# Substitutions in an antibody Fv against a DMP19 domain

An asparagine closes a helix just before a pair of glycines, near the middle of this binding site. It belongs to our target, the bacterial DNA mimic protein DMP19 C-terminal domain-containing protein. Every structure here is computed, and every change in binding is a prediction rather than a measurement.

Target sequence: MNPGDVVDLVMELESEVNNGGLHQFFYNSSGDSTSDTINALESIGATVFADILRRAASKFPGNMPPRDTMQRRALMQEKLPRADVFRDLDKEFLAYPEDLSGLIAAYKRQFPNVAFRAREEI

Starting Fv: VH: QVQLQESGPGLVKPSETLSLTCTVSGGSILTFPSSSGWIRQPPGKGLEWIGSIDHKRRISYNPSLKSRVTISVDTSKNQFSLKMNSMTAADTAVYYCARTSVFPPKKNGRRKVFVFAYWGQGTLVTVSS VL: QSALTQPPSVSGAPGQRVAISCTGSSANIGATEAVHWYQQLPRTAPKLLIYGNEDRLSGVPDRFSGSQSGTSASLVITGLQPEDEADYFCQSKDYDSQAYVFGTGTKVTVL

Folding the sequences together gives this model.
Amino acid sequence: MNPGDVVDLVMELESEVNNGGLHQFFYNSSGDSTSDTINALESIGATVFADILRRAASKFPGNMPPRDTMQRRALMQEKLPRADVFRDLDKEFLAYPEDLSGLIAAYKRQFPNVAFRAREEI
Amino acid sequence: QVQLQESGPGLVKPSETLSLTCTVSGGSILTFPSSSGWIRQPPGKGLEWIGSIDHKRRISYNPSLKSRVTISVDTSKNQFSLKMNSMTAADTAVYYCARTSVFPPKKNGRRKVFVFAYWGQGTLVTVSS
Amino acid sequence: QSALTQPPSVSGAPGQRVAISCTGSSANIGATEAVHWYQQLPRTAPKLLIYGNEDRLSGVPDRFSGSQSGTSASLVITGLQPEDEADYFCQSKDYDSQAYVFGTGTKVTVL
């Protein structure tokens, strides 16, 4: 997985969880890449965040959500009908147990020739 | 500086379709991680989110309106649009386009938040025969 | 559909304190969802005032403060000024439906 994809996956996860929790992450196309997102978190040293996402993924049959967005949504509706199944993990994530922006920045510095996607914040 | 401007008709007949366009300047409508959307306000009443489109063109709708609302984007014109079918008098409102921005918390250990930081001026749409 | 509940109006004399409640459910206030507050002057679009329950946007006077407890949030204006006369809306996101949800609105009148 190239460094640009690593950073993109981590930033997408953060954005989805901040916006609507892990339920939103899995419901949207971001959840297609759950396994890759866990690996991306490990690659930047975000091991606590990776553990949180791994534990969230384990709530699916087979310990991993399907890659297909529509299959995953149907499974969530059938097997995980209450979005609150992720609430405790959301609280762990949103407490920011690691300096995620610092880990992303340190990872980017290892690859000075890569054009990383900008994030607009106020 | 991001700016938004609504355009479209101010009068729609009952049962017809409303069509509005929002033109964005000072930034791309597909900028990570912002979303662009539509919010309406009936005269003298509160605000109601209609739907939004995000940086990956993923669209979300208010469940109460989903069956009659379509949001689309034209990146070549930096515009996004609203179509709302089967208009009734209850749909008379000021329609705003708006855009979220991500705000970091001032205190550590709290979430970043998505807030509608940019609003158009609004356009009154009256449903009347 | 569901809206966050606010009182229709509150009033106070200049210099007094007013509080605006915003009541929701466990799905939109009090879990992990933050509450934001907007000020709307007559014939204008809403303007962000407070985000993330309690953080003031740059340039907002410190007489405006926000808080959240349980399934409710509150906007407090101390030292009420004539220019504070406006409509105020709270807003959150419903975790179950993923919909942005606004409050019913509160008109603040300065006596």

Numbering is sequential along each chain. Binder residues carry VH or VL, and unprefixed residues, such as that asparagine, N19, are the target's. Each trial is compared with the reference, the best design so far.

## Trial 1: VH F114→L and VH A117→I

In CDR-H3, VH F114 rests against S15, N18 and N19, while VH A117 grazes I122. With both substitutions, the binder is predicted to bind much less avidly. Leucine reaches only N19, and isoleucine finds no steady partner. Losing the ring's broad face is a plausible cause, though the paired changes cannot be separated.

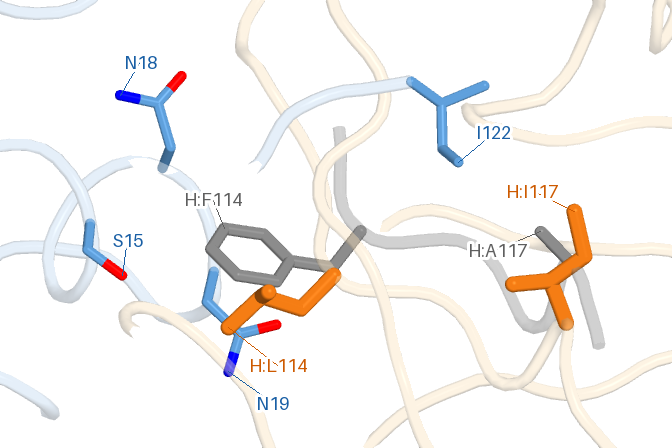
VH F114→L and VH A117→I with target S15, N18, N19 and I122; in the close-ups, old side chains are gray, new ones orange and target residues blue. Here and below, any dashes link polar atoms that lie close in one sampled model; the text counts only contacts that most of the models share.

## Trial 2: VH F32→A

VH F32, in CDR-H1, lies against M11, S15, R117 and R119 and makes a backbone hydrogen bond with E120. The alanine variant is predicted to be a far weaker binder than the reference. It keeps the backbone bond but packs only against R119, suggesting that the ring itself matters.

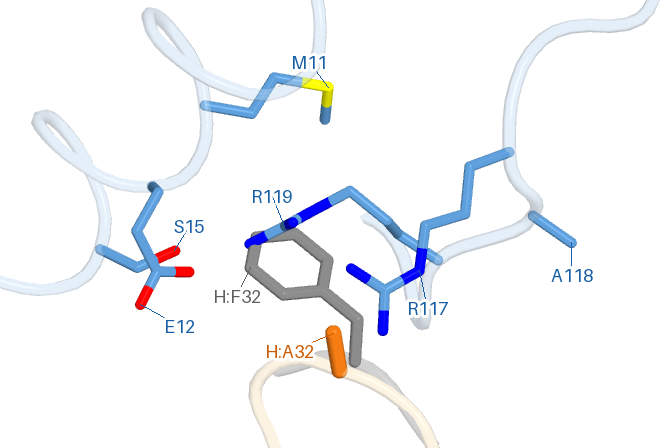
VH F32→A with target M11, E12, S15, R117, A118 and R119.

## Trial 3: VH F32→L and VH Y118→V

The same ring becomes leucine, and VH Y118, which brushes I122, becomes valine. As far as predicted binding goes, the pair is strongly detrimental. Leucine only skims E120, valine has no lasting contact, and VH T31 and VH P33 leave E120. A branched side chain may fit poorly where a flat ring sat, although valine could share the blame.

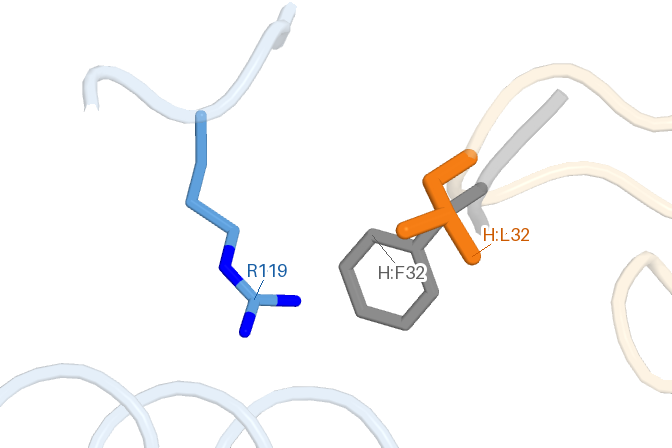
VH F32→L with target R119, the old binder laid onto the new pose.

## Trial 4: VH P33→Q

VH P33 sits against E120. When glutamine is modeled here, the complex is destabilized. The new side chain touches S15 and hydrogen-bonds to R119, but VH F32 loses its S15 contact and its backbone bond to E120. Proline's rigidity probably helps position its neighbor.

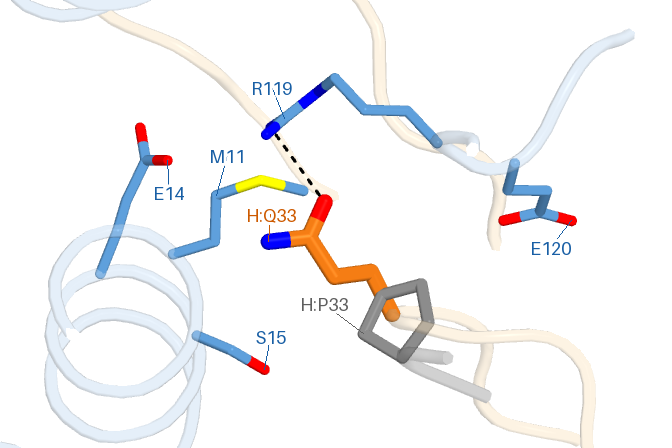
VH P33→Q with target M11, E14, S15, R119 and E120.

## Trial 5: VL Y100→V

VL Y100, in CDR-L3, hydrogen-bonds to N19. With valine, the binder is expected to bind much less avidly. Valine makes no steady target contact, and VL K93 stops packing against N19. Tyrosine likely supplies both the reach and the hydroxyl that this amide needs.

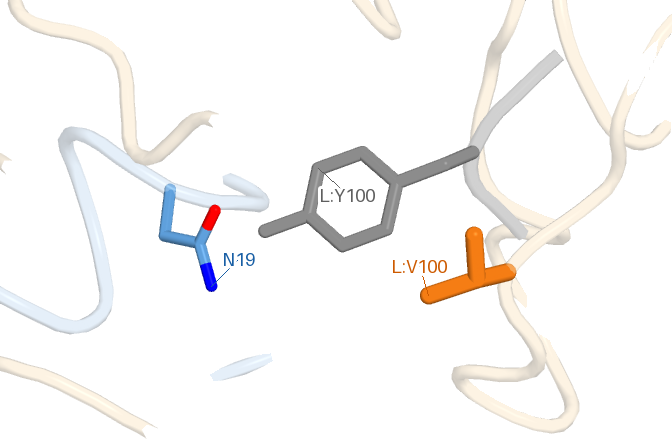
VL Y100→V with target N19.

## Trial 6: VH R111→N

VH R111, in CDR-H3, lies along N18 and L94 and hydrogen-bonds to the N18 backbone. The asparagine variant is predicted to be a far weaker binder. Only the L94 contact survives, and VL Y100 loses its bond to N19. Arginine's length, charge or both seem to be needed.

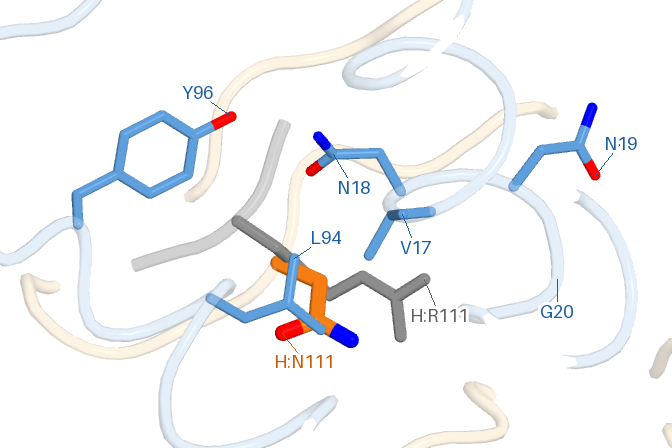
VH R111→N with target V17, N18, N19, G20, L94 and Y96.

## Trial 7: VH R110→G

Next door, VH R110 makes only glancing contact with L94 and Y96. As far as predicted binding goes, glycine is beneficial, and this design becomes the reference. Glycine just brushes Y96, VL Q98 gains contact with G20, and VH V102 loses its backbone bond to I122. These shifts do not clearly explain the gain; a more flexible loop may settle better.

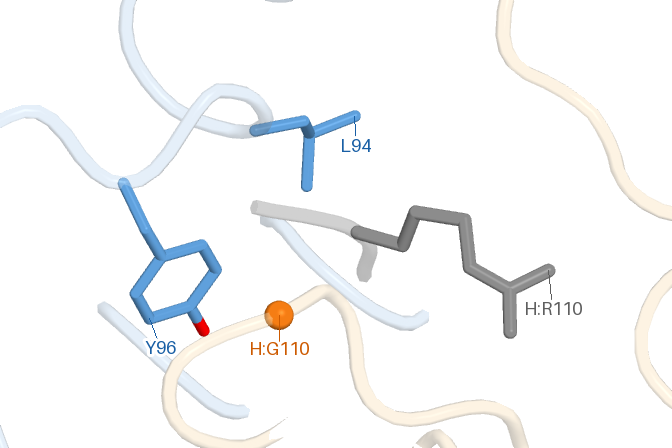
VH R110→G with target L94 and Y96.

## Trial 8: VH K56→R

VH K56, in CDR-H2, is barely in reach of E12. When arginine is modeled, the complex is destabilized. Arginine does form a salt bridge with E12, so the contacts leave the loss unexplained. An added ion pair need not repay the cost of shedding water.

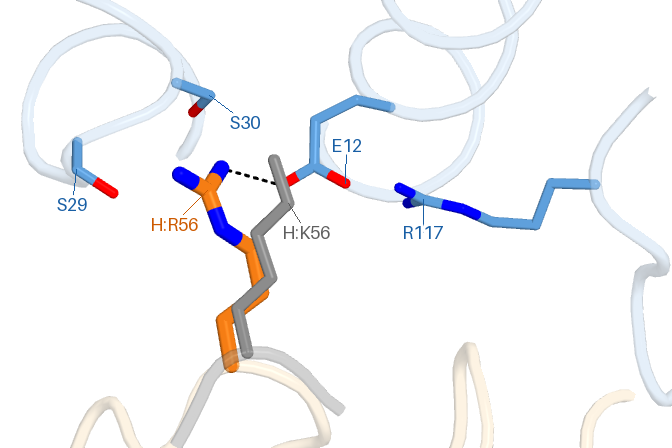
VH K56→R with target E12, S29, S30 and R117.

## Trial 9: VH R111→D

In the reference, VH R111 still bonds to the N18 backbone and touches L94. With aspartate, the binder is predicted to bind much less avidly. The model cannot place this variant confidently, so its contacts are unknown. Like asparagine, aspartate is short, and its negative charge probably suits this acidic target poorly.

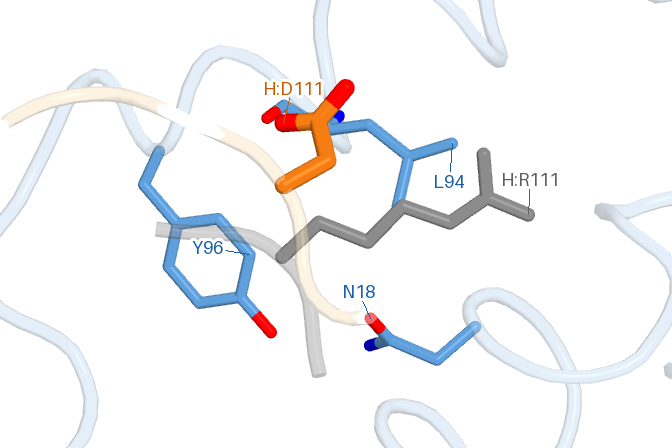
VH R111→D with target N18, L94 and Y96.

## Trial 10: VL Y95→K

VL Y95, in CDR-L3, leans on A83 and D90 and hydrogen-bonds to D90. The lysine variant is predicted to be a far weaker binder. Again no reliable pose emerges. Lysine could in principle pair with D90, but it presumably cannot replace the ring's packing surface.

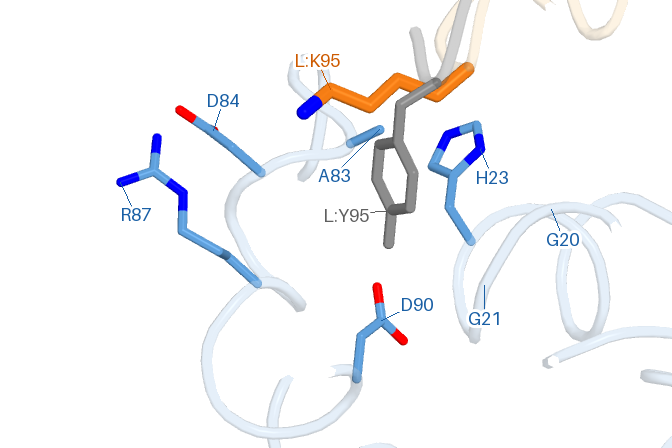
VL Y95→K with target G20, G21, H23, A83, D84, R87 and D90.

## Trial 11: VH S34→T

VH S34, in CDR-H1, hydrogen-bonds to E120 in the reference. As far as predicted binding goes, threonine is roughly neutral, and serine stays. Threonine only grazes E120, so that hydrogen bond appears dispensable.

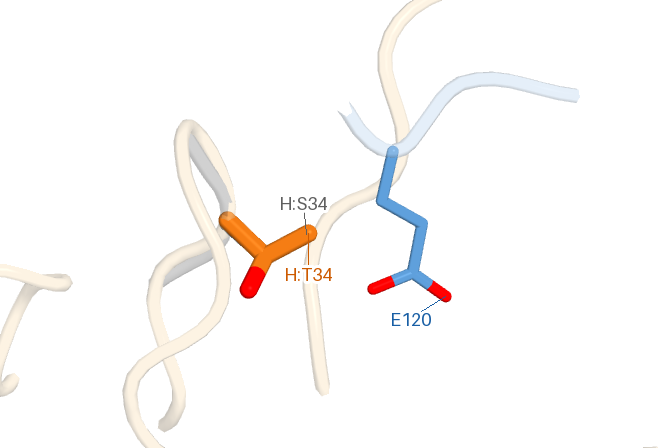
VH S34→T with target E120.

## Trial 12: VL T32→V

VL T32, in CDR-L1, touches L94. When valine is modeled, the complex is stabilized, and this design becomes the reference. Valine nestles against G20, G21 and D90, while VH R111 and VH K112 gain contacts with N18. Trading a hydroxyl for a methyl keeps the shape and probably makes the side chain easier to bury.

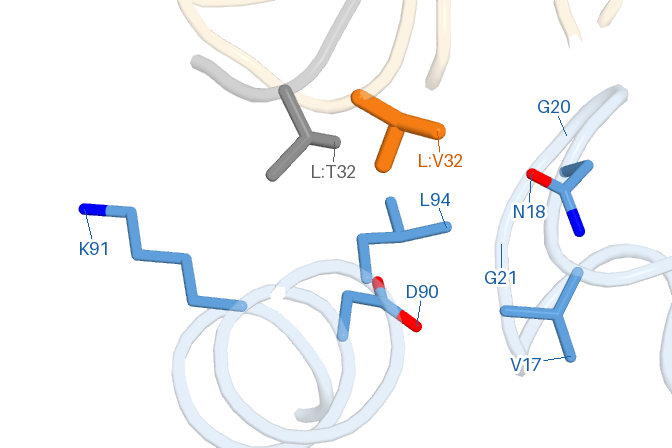
VL T32→V with target V17, N18, G20, G21, D90, K91 and L94.

## Trial 13: VL E33→Q and VL S97→T

VL E33 now just brushes N18 and N19, and VL S97 has no regular target contact. With both substitutions, the binder is predicted to bind more avidly, and both are carried forward. Neither new residue touches the target steadily. Instead, VL V32 gains K91 and L94 while leaving G20, VL D96 meets R82, and VH R111 loses its bonds to N18. Removing a negative charge near an acidic target may help, but neither substitution is tested alone.

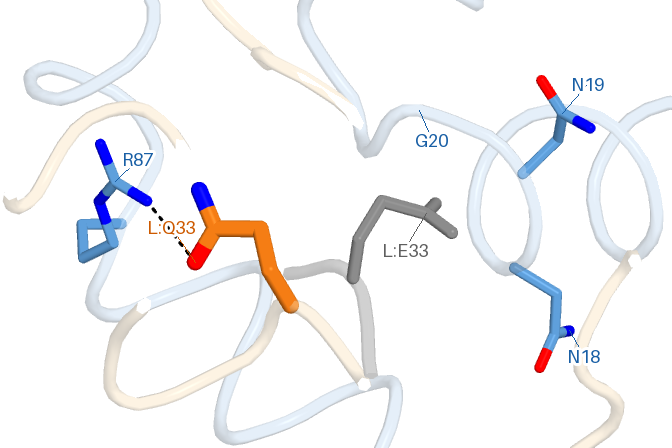
VL E33→Q with target N18, N19, G20 and R87.

## Trial 14: VH F32→K

VH F32 retains its original contacts with M11, S15, R117, R119 and E120. The lysine variant is predicted to be a far weaker binder. Lysine hardly reaches E120, and VH S34 and VH R99 also lose hold of that glutamate. As with alanine and leucine, the missing ring is the likely problem, perhaps compounded by positive charge beside the target's arginines.

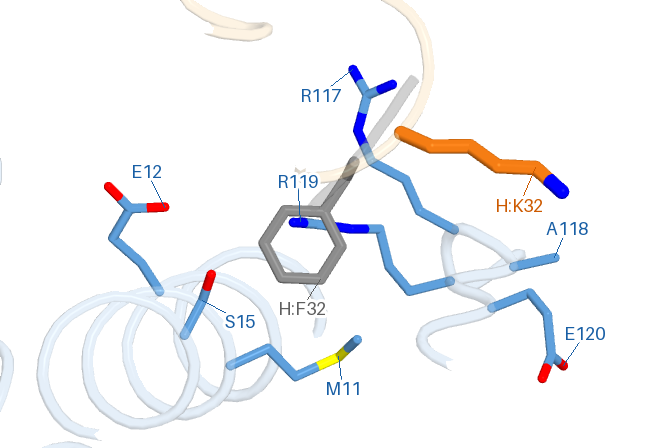
VH F32→K with target M11, E12, S15, R117, A118, R119 and E120.

## Trial 15: VH R58→K

VH R58, in CDR-H2, forms salt bridges with E12 and E16. As far as predicted binding goes, lysine is detrimental. It gives up those bridges and rests against N28. Charge alone seems insufficient, since arginine's broad guanidinium can span carboxylates more readily than lysine's amine.

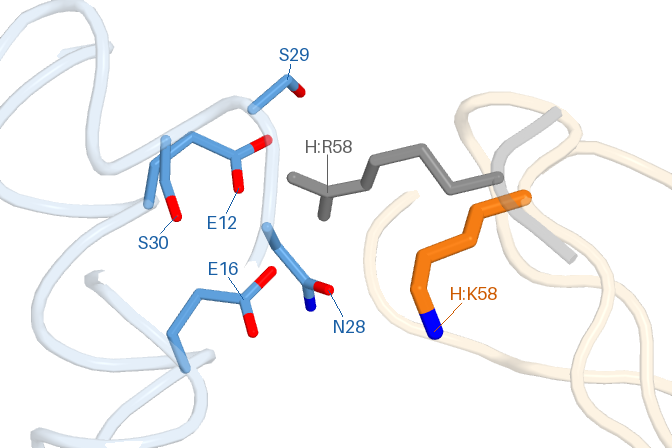
VH R58→K with target E12, E16, N28, S29 and S30.

## Trial 16: VH S34→H

VH S34 still hydrogen-bonds to E120. When histidine is modeled, the complex is destabilized. Histidine finds no stable partner, and E120 loses its backbone bond with VH F32 and its salt bridge with VH R99. Because threonine is tolerated without the serine's bond, bulk is the likelier culprit.

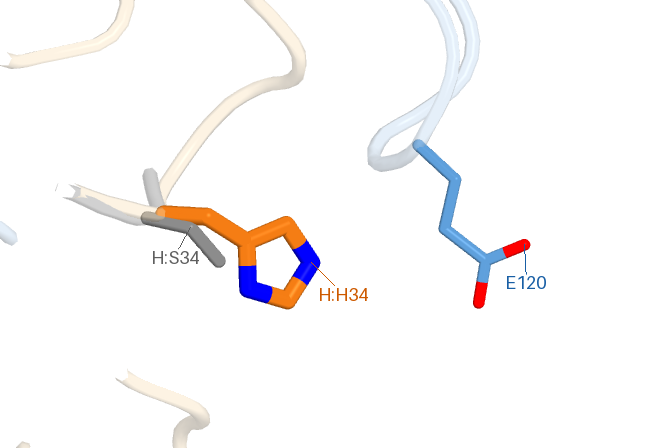
VH S34→H with target E120.

## Trial 17: VH G110→R and VL Q98→F

The backbone of VH G110 now hydrogen-bonds to Y96, and VL Q98 lies against Q24. With both substitutions, the binder is expected to bind much as before, so the reference stands. Arginine keeps that bond, adds one to the Y96 backbone and packs against Y96 and D99. Phenylalanine covers H23, Q24 and Y27. Given trial 7, restoring arginine may cancel a gain from phenylalanine, but that is untested.

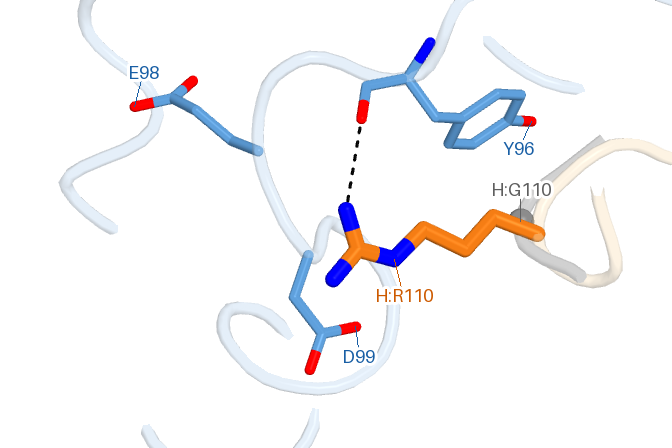
VH G110→R with target Y96, E98 and D99.

## The resulting design

The best design comes from trial 13 and carries VH R110→G, VL T32→V, VL E33→Q and VL S97→T. It is predicted to bind far better than the starting Fv, with a confidently modeled interface.

Final Fv: VH: QVQLQESGPGLVKPSETLSLTCTVSGGSILTFPSSSGWIRQPPGKGLEWIGSIDHKRRISYNPSLKSRVTISVDTSKNQFSLKMNSMTAADTAVYYCARTSVFPPKKNGGRKVFVFAYWGQGTLVTVSS VL: QSALTQPPSVSGAPGQRVAISCTGSSANIGAVQAVHWYQQLPRTAPKLLIYGNEDRLSGVPDRFSGSQSGTSASLVITGLQPEDEADYFCQSKDYDTQAYVFGTGTKVTVL

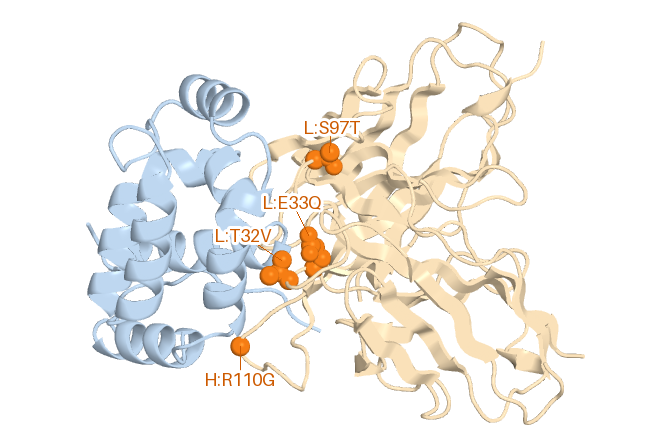
The whole final complex, with the target pale blue, the binder pale orange and side chains that differ from the start as orange spheres.

## What this target wants from a binder

The predictions favor aromatic rings at the core: phenylalanine at VH 32 against M11, S15, R117 and R119, tyrosine at VL 100 bonding to N19, and tyrosine at VL 95 near G20 and G21. Phenylalanine at VH 114 probably belongs with them, though it is changed only in a pair.

They also favor arginine at VH 58 for E12 and E16 and at VH 111 beside L94 and Y96. Near E120, proline at VH 33 and a small residue at VH 34 fare best. Glycine suits VH 110, valine suits VL 32 against D90, K91 and L94, and VL Q33 and VL T97 are favored together.

They disfavor trading the rings for aliphatic or charged side chains, shortening VH R111 and crowding VH 34. A new salt bridge or a wider footprint does not by itself improve predicted binding.